The target is a nucleotidyl transferase AbiEii/AbiGii toxin family protein from Lacticaseibacillus, possibly a single domain of it.

Target sequence: MVMAYNVETILAEKLESMVARKDLNTRLKDYYDLYLFDKVQIQNINSKTLKAALLATAKLRGTEGSLSSYTATIETLRTDTTLRSLWLKYQERNEYARGIEYAATCDAALDLVNAIGLP

Starting minibinder sequence: QLEFDFNSPFAIAEMKSGGKRAHYFLSPDDDDPDYVEVYAFVKDGDETTVYEFPVPKGDEARLREIIARLLAQ

Predicted structure:
Amino acid sequence: MVMAYNVETILAEKLESMVARKDLNTRLKDYYDLYLFDKVQIQNINSKTLKAALLATAKLRGTEGSLSSYTATIETLRTDTTLRSLWLKYQERNEYARGIEYAATCDAALDLVNAIGLP
Amino acid sequence: QLEFDFNSPFAIAEMKSGGKRAHYFLSPDDDDPDYVEVYAFVKDGDETTVYEFPVPKGDEARLREIIARLLAQ
């Protein structure tokens, strides 16, 4: 089964999930994917489209109240020692994630947020 | 400009057909450690579509077969 998406929709859903769940988000795969999309496909991401997709996702999920705090939330996640420890365990199980610093995944999410300019 | 191979988690193989090109990277499969999740980016002019599908780890032939079908459609 092959699912098809546009890039901005996938990124919006992963960003929204990261921020809305904060330190309760144990889906470290989303952190990995955000890092890879930022590093590999950043030049194929349309900032206006990503912003629109994020606003639509937040509206659909009822999390519009979090939009003004995305940067602050991600900065808090970046320094969270529990999540960093979970990331280390994730790396032990997933060789593809080895060599990617936890903080770098959060920095990738910040790159995407900064590119779209949230209110 | 990144050049990736099949043995790297950041591997991007470029496949071309009919003016389309595809790149991909591998992501861990949270549900089944014998599989990887593939994100394939198919570019057709200015449009990029992302396809997501599982492939058995190390099954390069299956990966190429699926991407070739995406490029042919």
């Amino acid at each position: 089964m092959v699912m098809a998406y546009n890039v901005e929709t996938i990124l919006a859903e992963k960003l929204e999930s990261m921020v809305a769940r904060k330190d309760l988000n144990t889906r470290l795969k989303d952190y990995y994917d955000l890092y890879l999309f930022d590093k590999v496909q950043i030049q194929n991401i349309n900032s206006k489209t990503l912003k629109a997709a994020l606003l639509a996702t937040a509206k659909l999920r009822g999390t519009e109240g979090s939009l003004s705090s995305y940067t602050a939330t991600i900065e808090t996640l970046r320094t969270d020692t529990t999540l960093r420890s979970l990331w280390l365990k994730y790396q032990e199980r997933n060789e593809y994630a080895r060599g990617i610093e936890y903080a770098a995944t959060c920095d990738a999410a910040l790159d995407l947020v900064n590119a779209i300019g949230l209110p | 400009q990144l050049e990736f191979d099949f043995n790297s988690p950041f591997a991007i193989a470029e496949m071309k057909s009919g003016g389309k090109r595809a790149h991909y990277f591998l992501s861990p499969d949270d549900d089944d450690p014998d599989y990887v999740e593939v994100y394939a980016f198919v570019k057709d002019g200015d449009e990029t579509t992302v396809y997501e599908f599982p492939v058995p780890k190390g099954d390069e032939a299956r990966l190429r077969e699926i991407i070739a079908r995406l490029l042919a459609q």

All structures, and every call on whether a swap helped, hurt or left binding alone, came from computation rather than measurement.

## Step 1: F10P

F10P made a better predicted binder. The binder's loop phenylalanine had rested against target Y35, L36 and I100, whereas proline only grazed target Y96. Elsewhere, binder T48 gained a backbone hydrogen bond to target V7. Proline restricts the backbone, so the benefit may have come from loop shape and a slight reseating of the binder. This became the parent sequence.

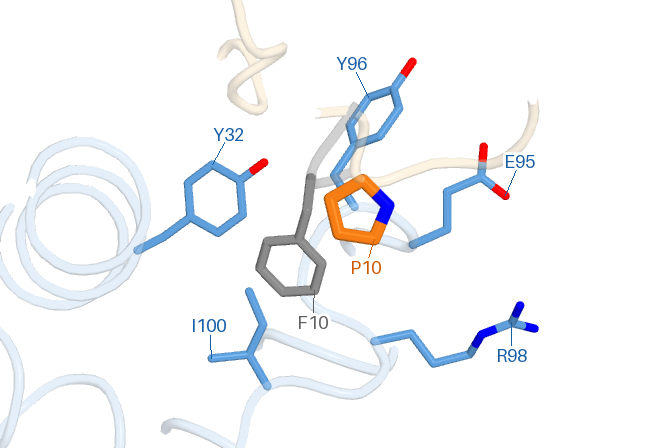
F10P near target Y32, Y96 and I100, with the old binder laid onto the new pose, the old side chain gray, the new one orange and target residues blue. Only one of the repeated predictions is pictured each time, with dashes for its possible hydrogen bonds; the text goes by what most predictions agree on, which may be fewer bonds.

## Step 2: H23T and E37I

With H23T and E37I together, computed binding went up. In the binder's second strand, threonine kept histidine's contact with target V40. In the third, isoleucine gave up glutamate's salt bridge to target K29 and only brushed it. The backbone of binder P28 now hydrogen-bonded to that lysine, and binder K57 paired with target E95. Both new residues are β-branched and suit strands, which may have helped, though neither was tested alone. Both were carried forward.

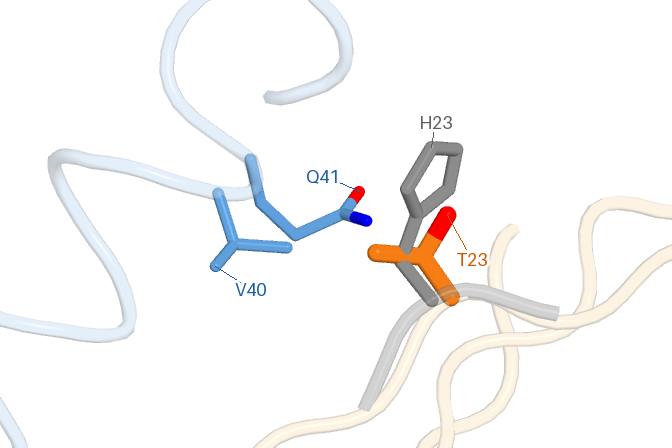
H23T beside target V40 and Q41.

## Step 3: P9Q and Y39T

Predicted affinity fell sharply with P9Q and Y39T. The binder's loop proline had lain against target E95, Y96 and R98, while glutamine made only glancing contacts. In the third strand, threonine still met target F37 but lost tyrosine's hydrogen bond to target D33, probably for lack of reach. Binder S27 also lost its bonds to target K29 and D33, so the damage spread through this polar cluster. The pair was dropped.

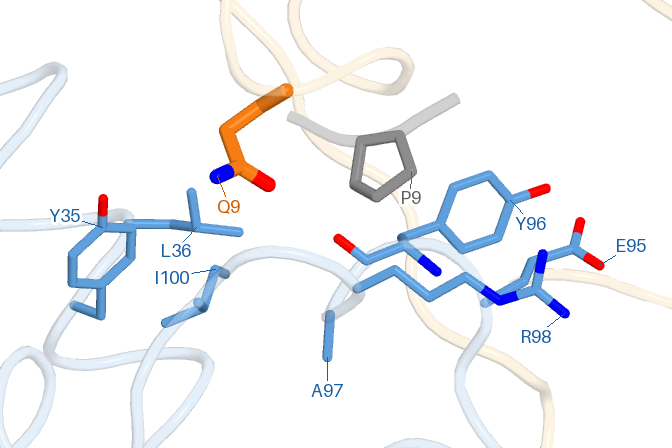
P9Q with target Y35, E95, Y96, R98 and I100.

## Step 4: A11P

A11P left predicted affinity about the same. Alanine in this binder loop had no consistent target contact, and proline settled against target Y96. Proline rings often sit well on aromatic rings, but the contact brought no clear benefit here. The parent sequence stayed.

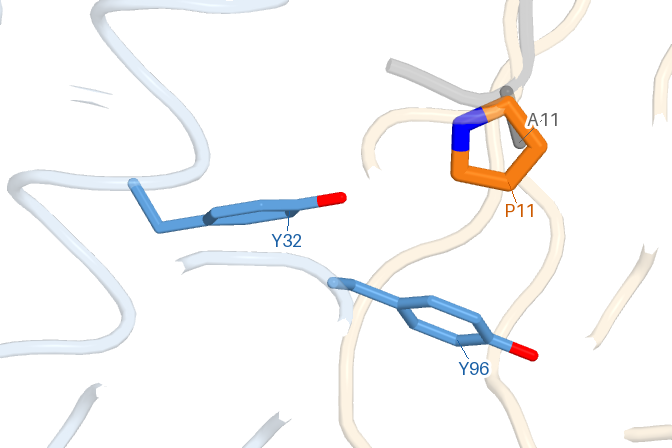
A11P near target Y32 and Y96.

## Step 5: D30R and V50I

D30R with V50I gave a much poorer predicted binder, for which no reliable bound arrangement emerged. The binder's loop D30 had sat against target K29 and hydrogen-bonded to target Y90; arginine would put a positive charge beside that lysine. Binder V50, in the fourth strand, had paired backbones with target Y5 and nestled against target V7 and F37, where isoleucine might be crowded. Either swap could have been responsible, and neither was kept.

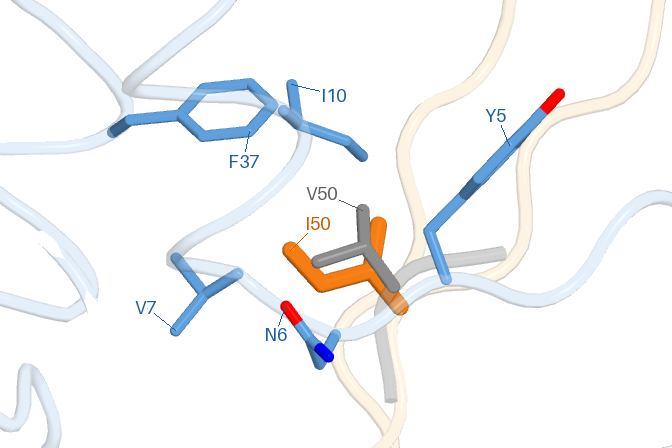
V50I with target Y5, V7, I10 and F37.

## Step 6: Y39W

Computed binding went down with Y39W. Tryptophan kept the binder tyrosine's contacts with target D33 and F37, including a hydrogen bond to D33, and also reached target Y5, I10 and K14. However, the backbone of binder P28 lost its bond to target K29, and that of T48 its bond to target V7. The larger ring seemed to win local contact by disturbing the fit elsewhere. Tyrosine was retained.

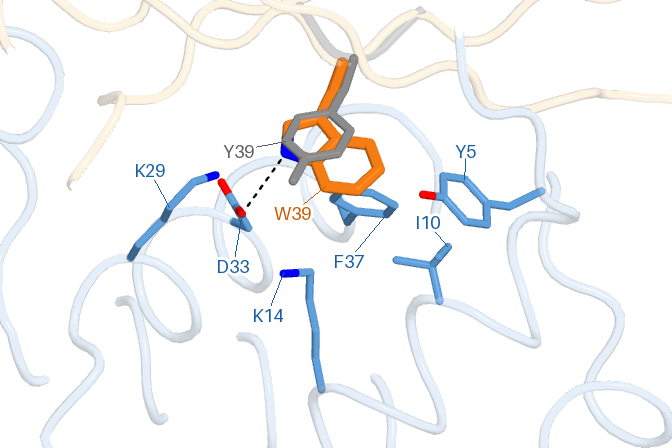
Y39W among target Y5, I10, K14, D33 and F37.

## Step 7: S27G and E52H

After S27G and E52H, predicted affinity was far lower, and the binder could not be placed with confidence. Glycine removed the second-strand hydroxyl that had bonded to target K29 and D33. In the binder's fourth strand, E52 had paired backbones with target M3 and hydrogen-bonded to target Y5. Histidine could in principle keep the backbone pairing, but differs in reach and charge. The two effects could not be separated, and both swaps were discarded.

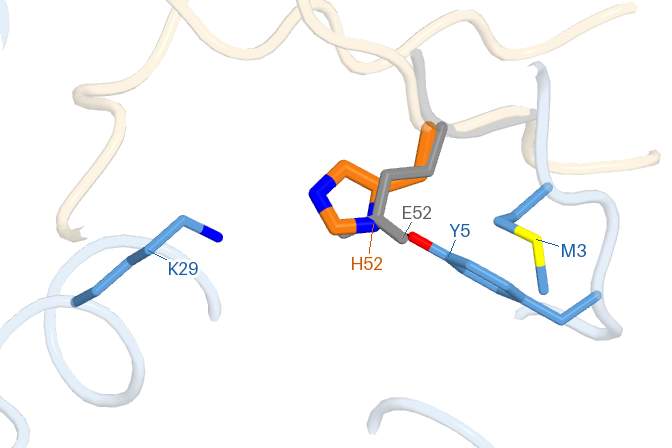
E52H near target M3, Y5 and K29.

## Step 8: V36M and I37Q

Predicted affinity dropped steeply when V36M and I37Q entered the binder's third strand. Methionine touched target Y96 as valine had, while glutamine lost isoleucine's faint contact with target K29. Some contacts appeared elsewhere, but the backbone bonds from binder P28 to target K29 and from binder T48 to target V7 vanished. Replacing adjacent β-branched residues with flexible ones may have loosened the sheet. The parent sequence was unchanged.

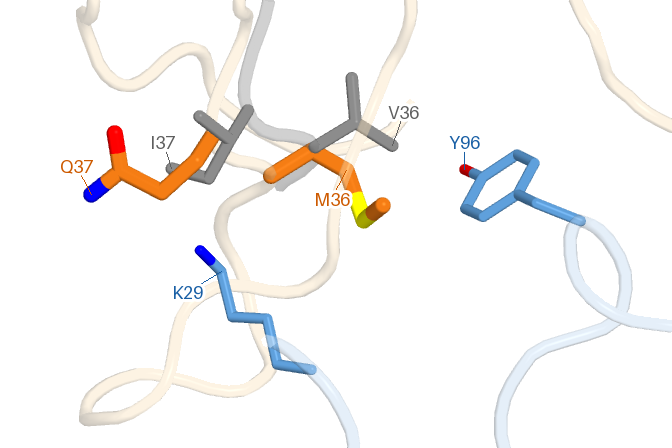
V36M and I37Q with target K29 and Y96.

## Step 9: P9Y

P9Y made an about equally good predicted binder. Tyrosine gave up the loop proline's contacts with target E95, Y96 and R98 and just skimmed target I100. Target K29 exchanged its bond to binder P28 for one to binder Y39. This tolerance at position 9 suggested that Y39T was the costlier swap in step 3, although glutamine need not behave like tyrosine. Proline stayed.

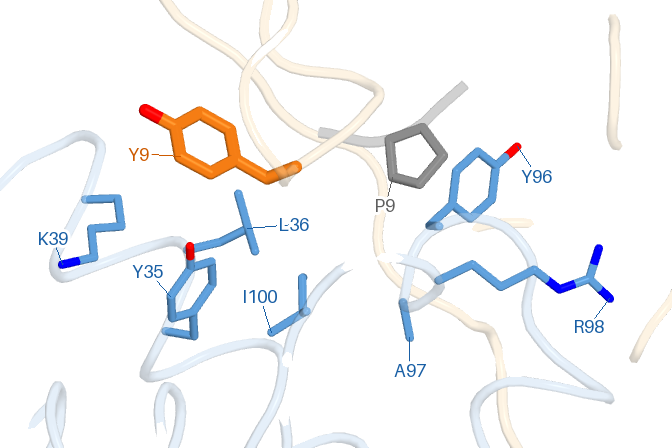
P9Y near target Y35, Y96, R98 and I100.

## Step 10: F25L and S27D

F25L and S27D sent computed binding far down, leaving no trustworthy model of the complex. Binder F25, in the second strand, had lain against target Y32, L36 and F37, and leucine would have kept that position hydrophobic. Aspartate in place of binder S27, though, would bring a negative charge up to target D33. Repulsion was a plausible cause, but was not isolated. Neither swap was kept.

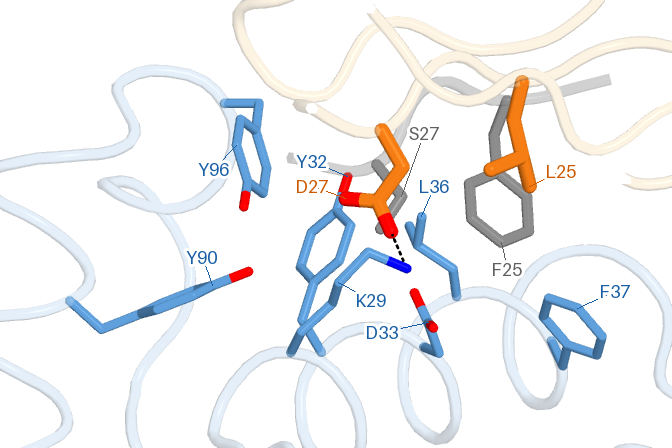
F25L and S27D with target K29, Y32, D33, L36 and F37.

## Step 11: F25A

Predicted affinity rose with F25A. Of the phenylalanine's partners, target Y32, L36 and F37, alanine kept only L36. Binder P10 and Y39 now reached that leucine too, and Y39 gained a hydrogen bond to target K29, while binder T23 lost touch with target V40. Removing the ring apparently let its neighbors close in on the target helix. With the ring dispensable, S27D looked the likelier problem in step 10. F25A joined the parent sequence.

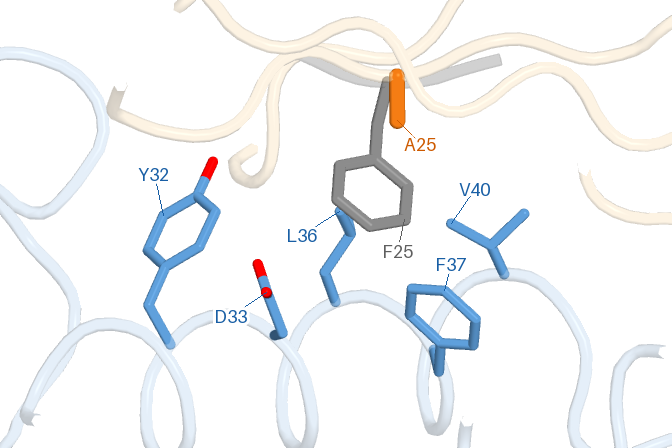
F25A facing target Y32, L36 and F37.

## Step 12: L26F and K57H

Computed binding held roughly level with L26F and K57H. In the binder's second strand, phenylalanine preserved leucine's backbone bond to target Y32 and its contact with target Y96. Binder K57, in a loop, no longer had a steady partner in this parent sequence, and histidine reached target Y96. More rings around that tyrosine offered no evident advantage, and the pair was set aside.

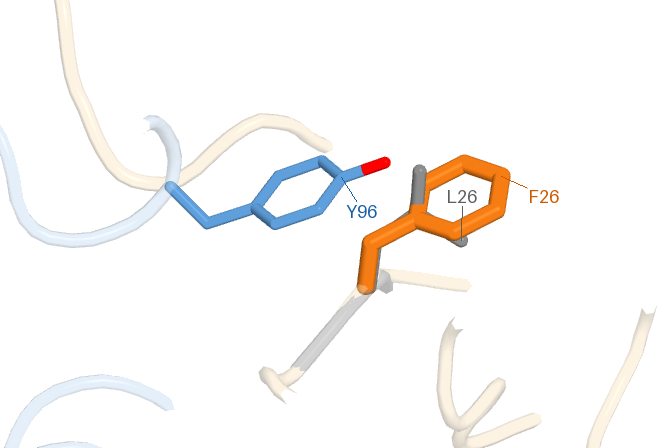
L26F beside target Y96.

## Step 13: A11P and I67V

Combining A11P with I67V produced a better predicted binder. Proline again lay against target Y96, where alanine had only brushed target Y32 and Y96. Position 67, in the binder's helix, had no steady target contact before or after. Binder T23 regained target V40 and binder F41 reached target L36, while the bond from binder Y39 to target K29 was lost. Since A11P alone had been neutral in step 4, the gain may have depended on I67V, on the intervening F25A, or on both. Both swaps were carried forward.

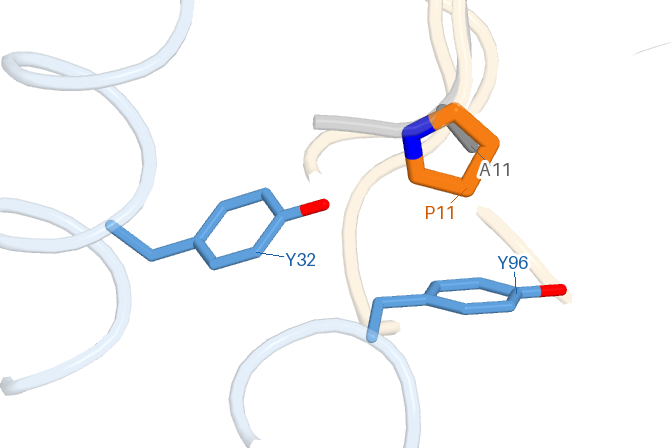
A11P next to target Y32 and Y96.

## Step 14: T49I

Predicted affinity was essentially unchanged by T49I. Both residues only grazed target A4 and Y5 from the binder's fourth strand, so the added hydrophobicity probably had little to bury against. Threonine was kept.

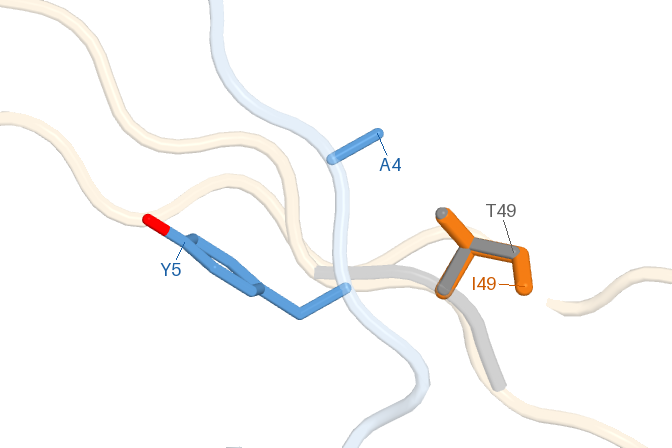
T49I alongside target A4 and Y5.

## Step 15: L26F and Y51L

With L26F and Y51L, predicted affinity was much lower. Phenylalanine again preserved the contacts with target Y32 and Y96. In the binder's fourth strand, Y51 had covered target V2 and A4, but leucine reached only A4, and binder F41 lost target V7 and L36. As L26F had been tolerated in step 12, suspicion fell on Y51L, whose smaller side chain may have supported the strand pairing less well. Neither swap was adopted.

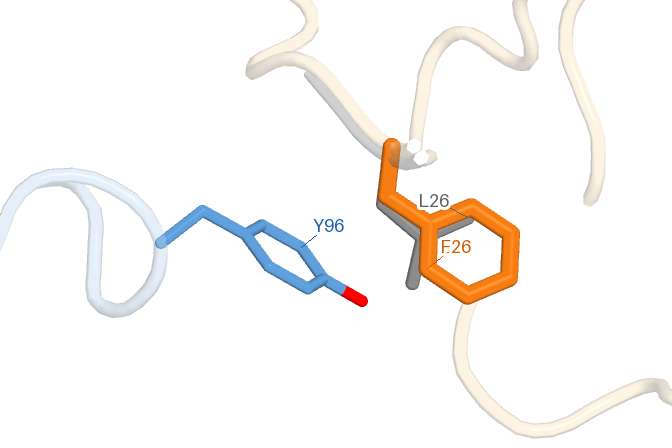
L26F and target Y96.

## Step 16: P10F and I37D

P10F plus I37D yielded a poorer predicted binder. The loop proline had by now settled against target Y32, Y35 and L36; phenylalanine met L36, K39 and V40 instead. Binder P9 lost target G99 and I100, and binder P11 lost target Y96, as though the loop had shifted. Aspartate restored a salt bridge from the binder's third strand to target K29, yet the pair still lost ground, consistent with steps 1 and 2. The parent sequence stood.

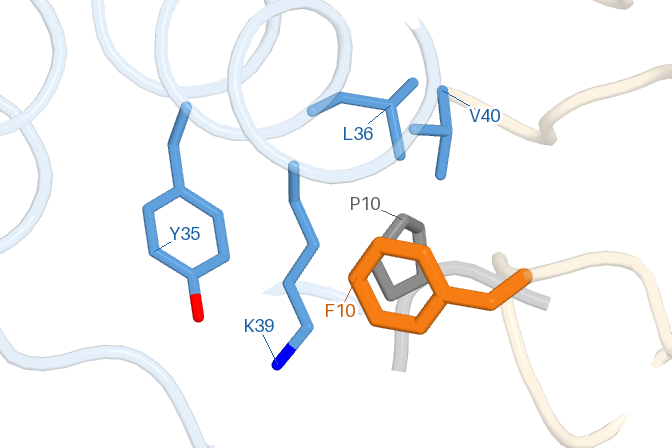
P10F near target Y35, L36, K39 and V40, with the old binder laid onto the new pose.

## Step 17: P28A and Y35A

Computed binding went down heavily with P28A and Y35A. Binder P28, in the second strand, had fitted against target Y32, Y90 and N94. Alanine kept the backbone bond to target K29 and added one to Y96, but lost Y32 and N94. Binder L26 and V36 came away from target Y96, and binder D30 lost its bond to target Y90. Binder position 35, in the third strand, had no steady target contact either way, though its tyrosine may have supported the fold. Both swaps were dropped.

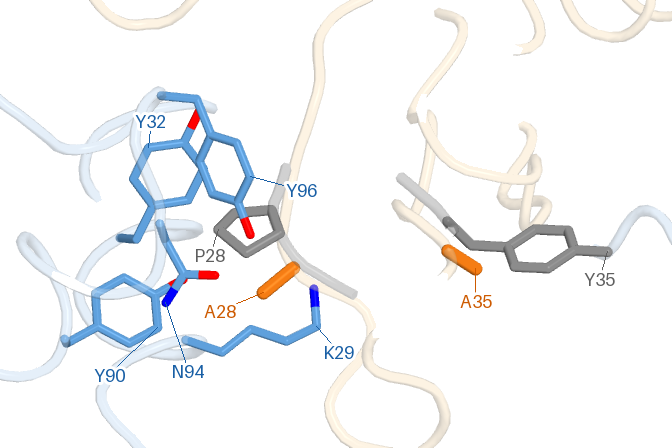
P28A among target K29, Y32, Y90, N94 and Y96.

## Step 18: S8A and K16E

S8A and K16E left computed binding about where it was. Alanine lost the loop serine's faint contact with target K39, and binder position 16, in the first strand, stayed clear of the target with either charge. Both sites appeared peripheral, and the swaps were not kept.

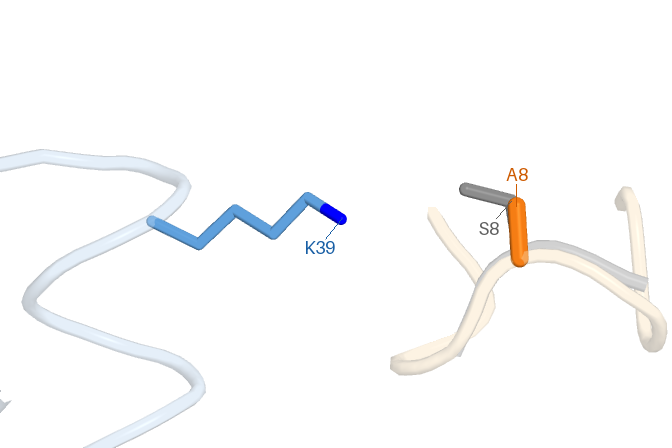
S8A near target K39.

## Final design

The best design came from step 13 and carried F10P, A11P, H23T, F25A, E37I and I67V. It was a far better predicted binder than the starting sequence, with a confidently modelled interface.

Final sequence: QLEFDFNSPPPIAEMKSGGKRATYALSPDDDDPDYVIVYAFVKDGDETTVYEFPVPKGDEARLREIVARLLAQ

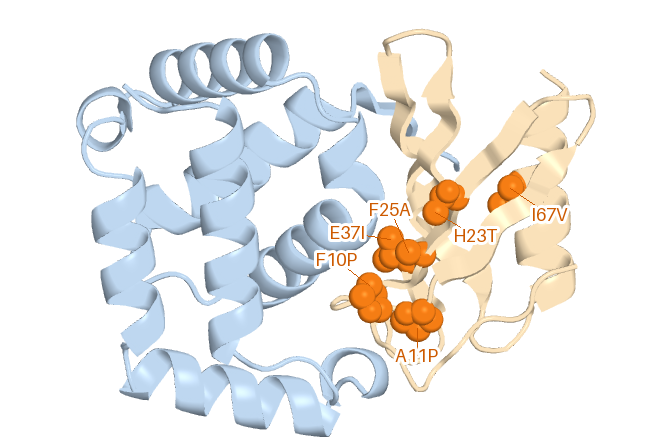
The whole final complex, with the target pale blue, the binder pale orange and side chains that differ from the start as orange spheres.

## What the predictions favor

The predictions favored a binder strand running along the target's N-terminal strand, with the backbones of binder T48, V50 and E52 bonded to target V7, Y5 and M3. Binder Y51 and F53 covered target V2, while V50 and F41 supplied hydrophobic contact with target V7 and F37. Designs that altered V50, Y51 or E52 fared badly, though each carried a second swap.

At target K29 and D33, the preferred partners were neutral hydrogen-bonding groups: the hydroxyl of binder S27, the backbone of P28 and the tyrosine at 39. The proline ring at 28 fitted among target Y32, Y90 and N94, with acidic binder D30 beside target K29 and Y90. Around target L36, compact residues did best, namely alanine at binder 25 and proline at 10. Binder L26, V36 and P11 gave target Y96 nonpolar company, and the best design had a β-branched residue at 37 with no salt bridge there.

The predictions argued against large rings at binder 10 and 25 and tryptophan at 39. Less directly, they disfavored shortening Y39 or P28, glycine or an acid at 27, a positive charge at 30 and flexible residues at 36 and 37. Extra contacts alone did not reliably raise predicted affinity, and were best avoided where they cost backbone hydrogen bonds.